The target is a PqqD family protein from Streptomyces, possibly a single domain of it.

Target sequence: MPDLHPASTVHATITERGGMLLDVRGRGRWYALTGSGALWWRHLAKGATADEAADAVAAHFGSDPERVRADMRNLARELQDRRLLHVYSRGRWHR

Starting binder sequence: MKSYEEEEEELLAFLDDFFEEELKETKDPKLQEELKIMRELARQQLREIAEEEKRNGDYSGLEKLERIIRIALRSNIDYIFPPDDDDQ

Predicted starting complex, target first:
Amino acid sequence: MPDLHPASTVHATITERGGMLLDVRGRGRWYALTGSGALWWRHLAKGATADEAADAVAAHFGSDPERVRADMRNLARELQDRRLLHVYSRGRWHR
Amino acid sequence: MKSYEEEEEELLAFLDDFFEEELKETKDPKLQEELKIMRELARQQLREIAEEEKRNGDYSGLEKLERIIRIALRSNIDYIFPPDDDDQ
């Protein structure tokens, strides 16, 4: 149900070696992503669900999909706590 | 008033100094490699922001670049954990 979307206040630079997220709101902060987190973010930004993105990451690195899904759920929580991701749902955003 | 290119150049120099100091304080070769990657990513990000703002003709891009300097000065880079191939 919930779709995770990158916040519009975040400028992301993603390469095959990693990612850098710049949050320009509030305090202004940089957040570094390692290669798996950067790839996950890239898939998410293209419209994949969190688990679809995790499965793509697991396939790319030859990693256990169940472990990658768990790690990316933790990453998603960290990014949401820092306001770098939004839960976007038509029912929730409807005003 | 500084040109956008002068501001970008100053920011790049500031980033280089910041990452050079971080590299000096880091003894772990894996972390050193990550810092070098982050330096290149930060430089690329500044160039992307500058190019996009030039294309849009939006002078608010200078404010974003100034915030990048403030972030670097405060050393607020957080490593956000996901699994990495370097550790099982």

Nothing here is measured: every structure and every effect on binding is a computed prediction.

Round 1 flags I37Y for a predicted loss of affinity against the reference, meaning the best design so far, here the starting binder. I37, in binder helix 2, rests against target loop residue R17. With tyrosine the complex cannot be modelled reliably, perhaps because the ring is too bulky for this spot. The mutation is dropped.

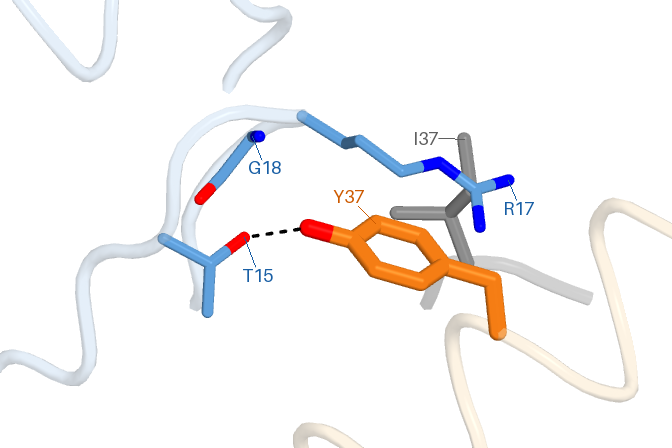
I37Y beside target T15, R17 and G18, with the old side chain gray, the new one orange and target residues blue. The close-ups each come from a single predicted structure, whose polar contacts are dashed; only those that persist from model to model count as bonds in the text.

In round 2, compared with the reference, the binder carrying I37V and Q45I shows a large loss of predicted affinity. Q45, also in helix 2, hydrogen bonds to target T13 and W30 and to the backbone of H11 and M20. An isoleucine side chain cannot make these bonds, while valine offers target R17 less surface. No dependable binding mode emerges, the two effects cannot be separated, and neither mutation is kept.

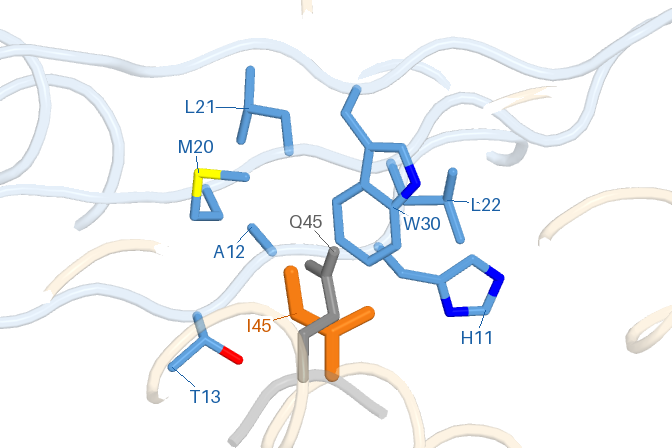
Q45I among target H11, T13, M20 and W30.

Should the binder carry R67M, as in round 3, its affinity is expected to hold about steady. Binder R67, in helix 3, has no lasting contact with the target. Methionine lies against target R27, but touching this flexible loop side chain apparently adds little. The reference is unchanged.

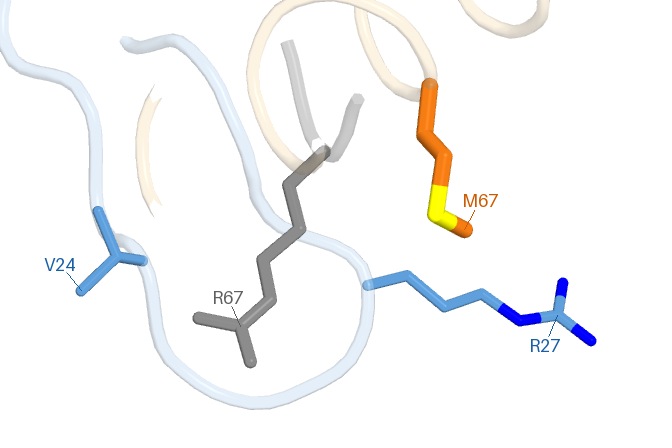
R67M near target V24 and R27.

Round 4 examines binding of the G61L variant, and the predicted result is a gain over the reference. G61, in binder helix 3, has no side chain and no stable target contact. Leucine reaches target H11, L22 and V24, plausibly covering a largely nonpolar patch that was left open. Binder L65 also meets target W30, and binder S75 and N76 form backbone hydrogen bonds with target R29 and W30, respectively. Binder M38 and I68 lose target M20 and L22. G61L enters the reference.

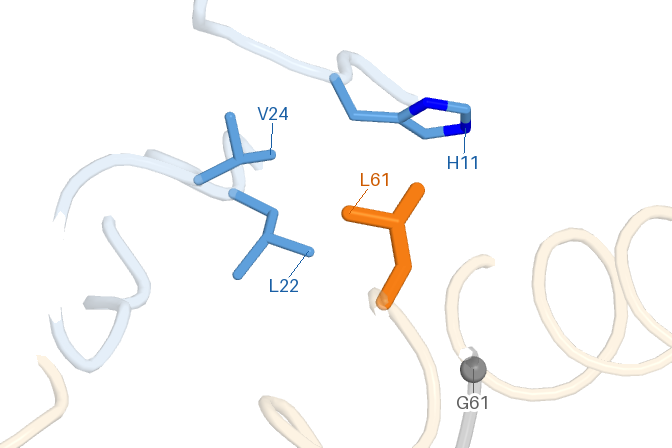
G61L with target H11, L22 and V24, the old binder laid onto the new pose.

The L41D variant of round 5 is predicted to lose much of its affinity. L41, in binder helix 2, lies across target T15, G18, G19 and M20, where the glycines let a nonpolar side chain approach the backbone closely. Aspartate yields no trustworthy complex, probably because it removes that cover and puts a charge where it is costly to bury. L41 stays.

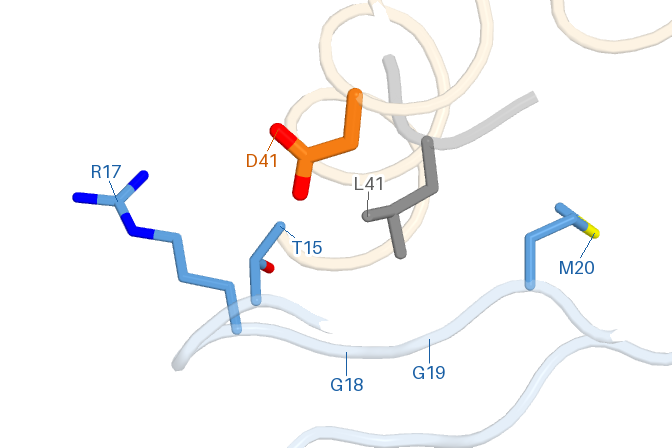
L41D near target T15, G18, G19 and M20, the variant laid onto the earlier design's pose.

Round 6 flags F81S with D87F for a predicted gain in affinity. Both sit in the binder's C-terminal loop. F81 leans on target T34, whereas serine only grazes T34 and E78. D87 has no persistent partner, but phenylalanine settles against target S36, V68 and M72, all in helices. An aromatic anchor on this mostly nonpolar surface is an attractive explanation, although neither mutation is tested alone. Both join G61L in the reference.

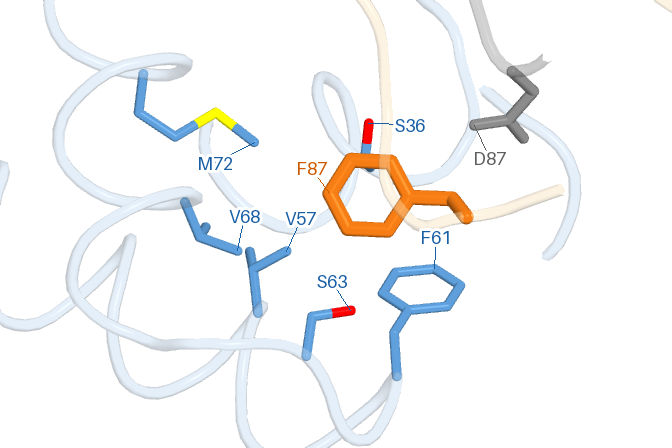
D87F with target S36, V68 and M72, the old binder laid onto the new pose.

In round 7, the binder carrying A72L shows lower predicted affinity than the reference. A72, in the loop after binder helix 3, holds no consistent target contact in the reference, and leucine merely brushes target R27. The contacts do not explain the loss. Alanine is retained.

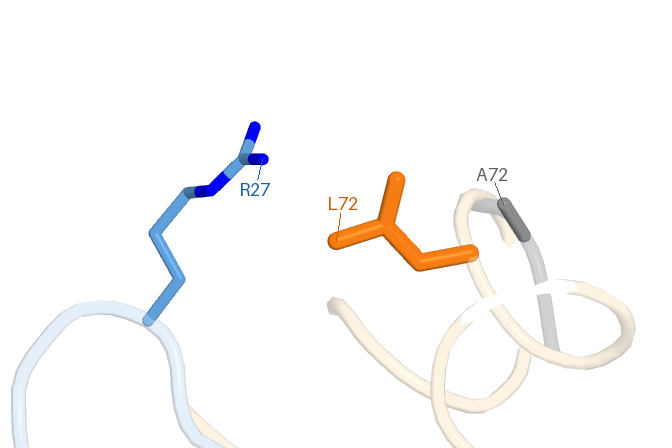
A72L beside target R27.

Should the binder carry Q45I and D85E, as in round 8, its affinity is expected to fall sharply. I45 nestles among target H11, A12, T13, M20, L21, L22 and W30, but the glutamine's hydrogen bonds are gone, and binder L61 loses target H11 and L22. In the binder's tail, E85 gives up the faint contact of D85 with target R67 and D71. Polar groups left unpaired around binder position 45 are the likelier cause, though this is not isolated. Both mutations are discarded.

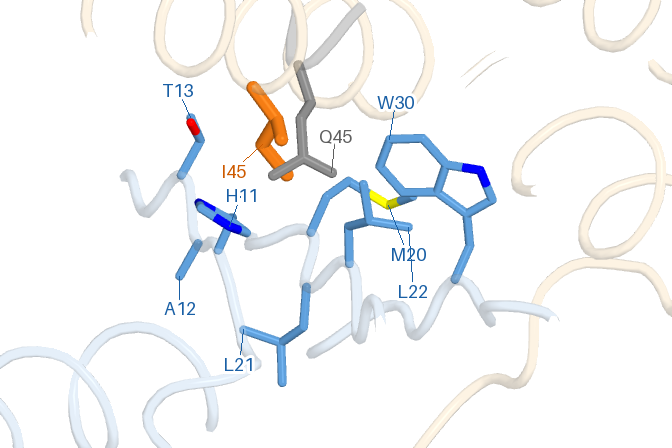
Q45I surrounded by target H11, T13, M20, L22 and W30.

Round 9 examines binding of the variant with Q45I and D86I, and the predicted result is a large loss relative to the reference. I45 again trades hydrogen bonds for nonpolar contact. In the binder's tail, D86 has a salt bridge to target R67, which isoleucine replaces with contact to target V68 and a backbone hydrogen bond to S63. Either change could hurt, but Q45I recurs in large losses with different partners, which casts suspicion on it. Neither is kept.

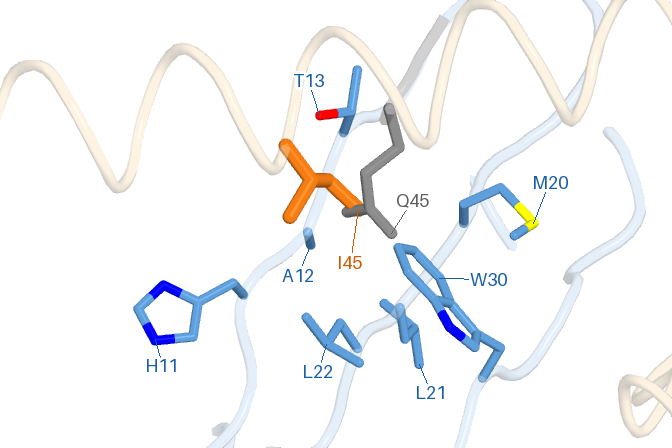
Q45I with target H11, A12, T13, M20, L22 and W30.

The Q45R variant of round 10 is predicted to lose affinity heavily, and it cannot be placed on the target with any certainty. This mutation isolates binder position 45. Arginine is polar, but it is longer and charged, and its side chain donates hydrogen bonds without accepting them. The site around target H11, T13, M20 and W30 seems to need the size of glutamine and the dual role of its neutral amide. Q45 stays.

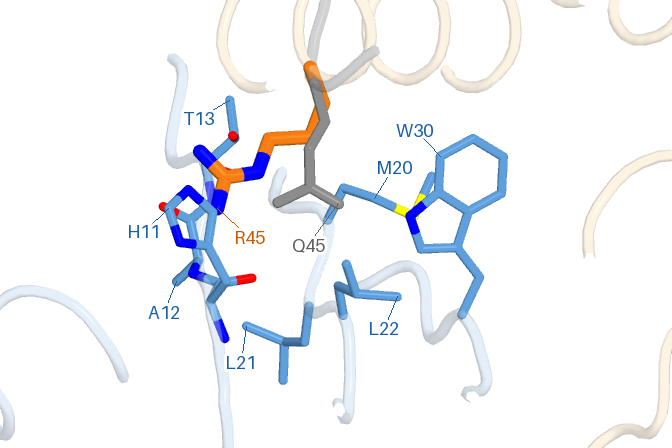
Q45R among target H11, T13, M20 and W30, the variant laid onto the earlier design's pose.

Round 11 flags L65W for a predicted loss of affinity. L65, in binder helix 3, touches both target L22 and W30, whereas tryptophan keeps only L22. Binder L61 also loses target H11 and L22, and binder L15 loses target W30, despite small gains elsewhere. The indole appears to fit this nonpolar cluster less well than leucine and to disturb its neighbours. It is not adopted.

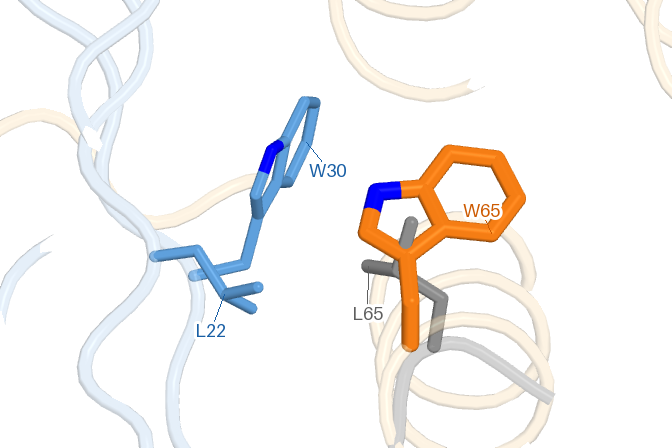
L65W beside target L22 and W30.

In round 12, compared with the reference, the binder carrying L65M shows a drop in predicted affinity. Methionine preserves the contacts with target L22 and W30, so the local contacts do not account for the result. Farther away, binder E52 gains a hydrogen bond to target H11, while binder I80 and P83 lose target L79 and N74. Leucine's compact, branched shape may suit the site better than either a flexible chain or a large ring, and L65 remains.

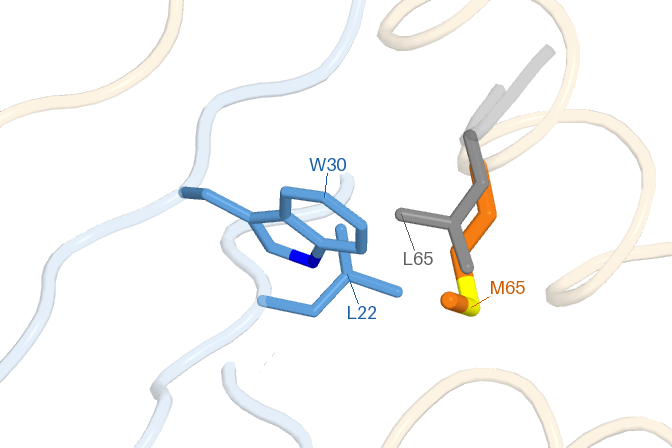
L65M beside target L22 and W30.

Should the binder carry K64Q, as in round 13, its affinity is expected to fall. K64, in binder helix 3, runs along target V24 and hydrogen bonds to the backbone of V24 and G26. Glutamine loses those bonds and hardly reaches V24, suggesting that lysine's length and terminal amine are what engage this target loop. K64 is kept.

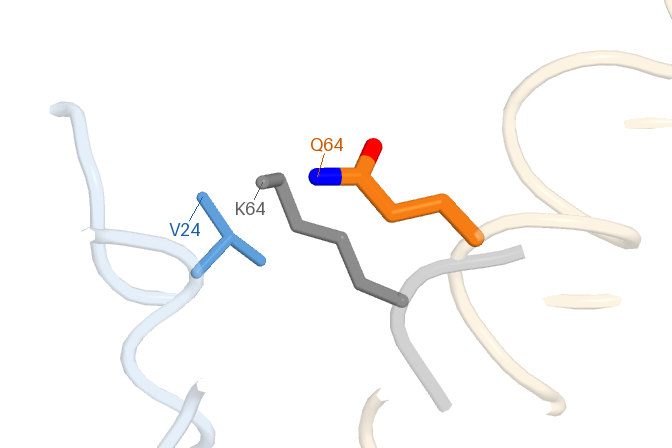
K64Q next to target V24, the old binder laid onto the new pose.

Round 14 examines binding of the variant with I37V and I69L, and the predicted result is a loss relative to the reference. Binder V37 still contacts target R17, but L69, in binder helix 3, only skims target W30, which I69 meets firmly. Binder D84 gains a salt bridge to target R67 while nearing the like-charged target D71. Looser contact with W30 may contribute, but the two mutations are not separated, and both are dropped.

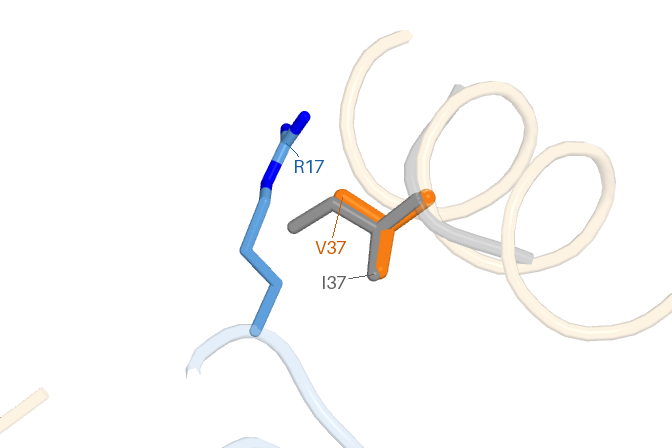
I37V next to target R17.

The round 15 variant, with L61I and P82K, is predicted to lose affinity. Binder I61 keeps target V24 but not H11 or L22, consistent with a shorter reach than leucine's. In the binder's C-terminal loop, P82 sits against target T34 and M72, whereas lysine retains only a trace of the T34 contact. Losing proline's rigidity may also matter, since neighbouring P83 leaves target N74. Either mutation could be responsible, and the reference stands.

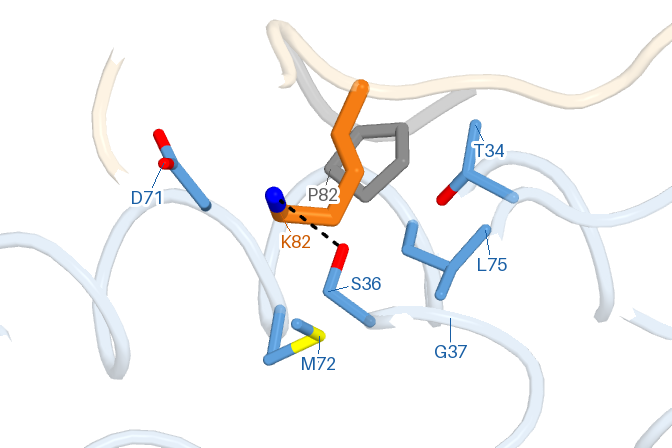
P82K near target T34, S36, D71, M72 and L75.

Round 16 flags L41N with Q45V for a large predicted loss of affinity. Binder N41 keeps target M20 but leaves T15, G18 and G19. Binder V45 makes nonpolar contact with target H11, A12, T13, L22 and W30 without glutamine's hydrogen bonds. The pair makes a nonpolar position polar and a polar one nonpolar, and both changes probably cost something, in unknown shares. Neither is retained.

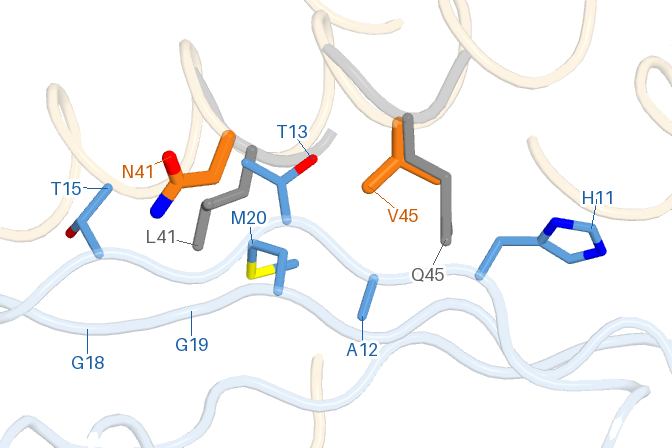
Q45V and L41N with target H11, T13, T15, G18, G19 and M20, the old binder laid onto the new pose.

In round 17, the binder carrying L41F shows far lower predicted affinity than the reference. Leucine's fit over target T15, G18, G19 and M20 gives way to an uncertain binding mode. Phenylalanine is also hydrophobic, so this result and those for aspartate and asparagine suggest that the site selects for size and shape as well as nonpolar character. L41 is kept.

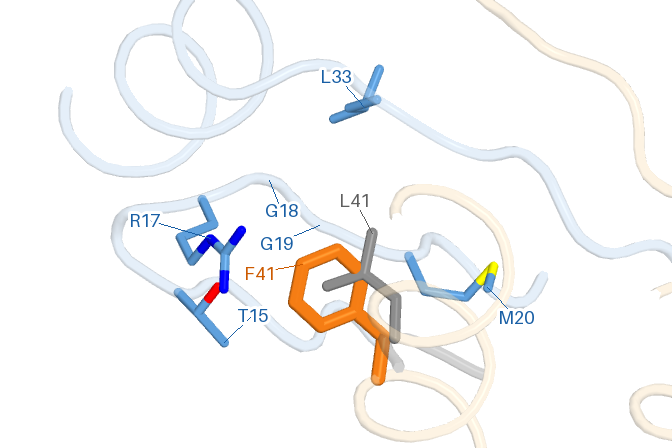
L41F among target T15, R17, G18, G19, M20 and L33.

Should the binder carry R67Q and N76F, as in round 18, its affinity is expected to decline. Binder Q67 grazes target R27 just as arginine does. F76, in the loop before the binder's strand, keeps the backbone hydrogen bond to target W30 and adds contact with R27, while binder P83 loses target N74. These modest changes do not clearly explain the loss, and both mutations are set aside.

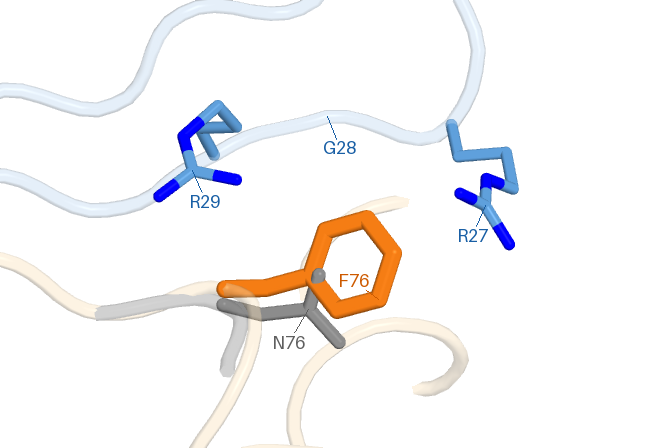
N76F near target R27, G28 and R29.

The best design overall is that of round 6, carrying G61L, F81S and D87F. Its predicted binding is far better than that of the starting binder, and its interface is modelled with confidence.

Final binder sequence: MKSYEEEEEELLAFLDDFFEEELKETKDPKLQEELKIMRELARQQLREIAEEEKRNGDYSLLEKLERIIRIALRSNIDYISPPDDDFQ

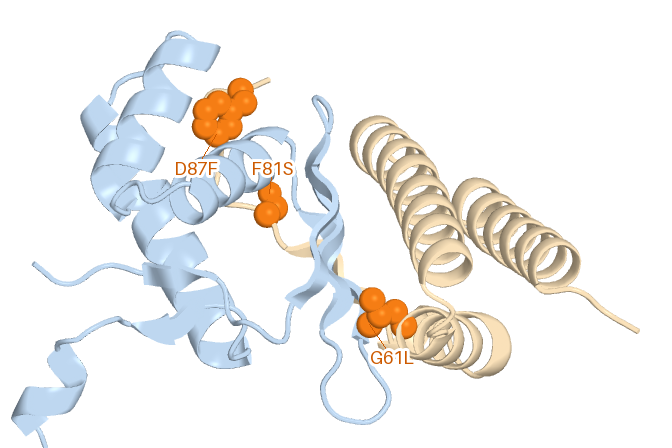
The whole final complex, with the target pale blue, the binder pale orange and the side chains that differ from the start as orange spheres.

For this target, the predictions favor a binder whose helix 2 presents glutamine at 45, hydrogen bonding to target T13, W30 and the backbone of H11 and M20, and leucine at 41, covering target T15 and G18 to M20. Every variant altered at either position suffers a large predicted loss. Isoleucine at binder position 37 suits target R17. Helix 3 does best with leucines at 61 and 65 and isoleucine at 69 over the patch formed by target H11, L22, V24 and W30, and with lysine at 64 reaching the backbone of target V24 and G26.

Binder N76, D78 and I80 pair through their backbone with target W30 and A32, and D78 forms a salt bridge with target R29, although positions 78 and 80 are untested. Beyond this strand, the models favor P82 against target T34 and M72, D86 opposite target R67, and F87 on target S36, V68 and M72, accompanied by S81. The evidence for these comes only from paired mutations.

The predictions argue against charged or aromatic residues at binder position 41, arginine or aliphatic residues at 45, large rings at 37 and 65, and methionine at 65. Added contact with target R27 brings no predicted benefit, and extra nonpolar contact does not appear to make up for the hydrogen bonds of binder Q45.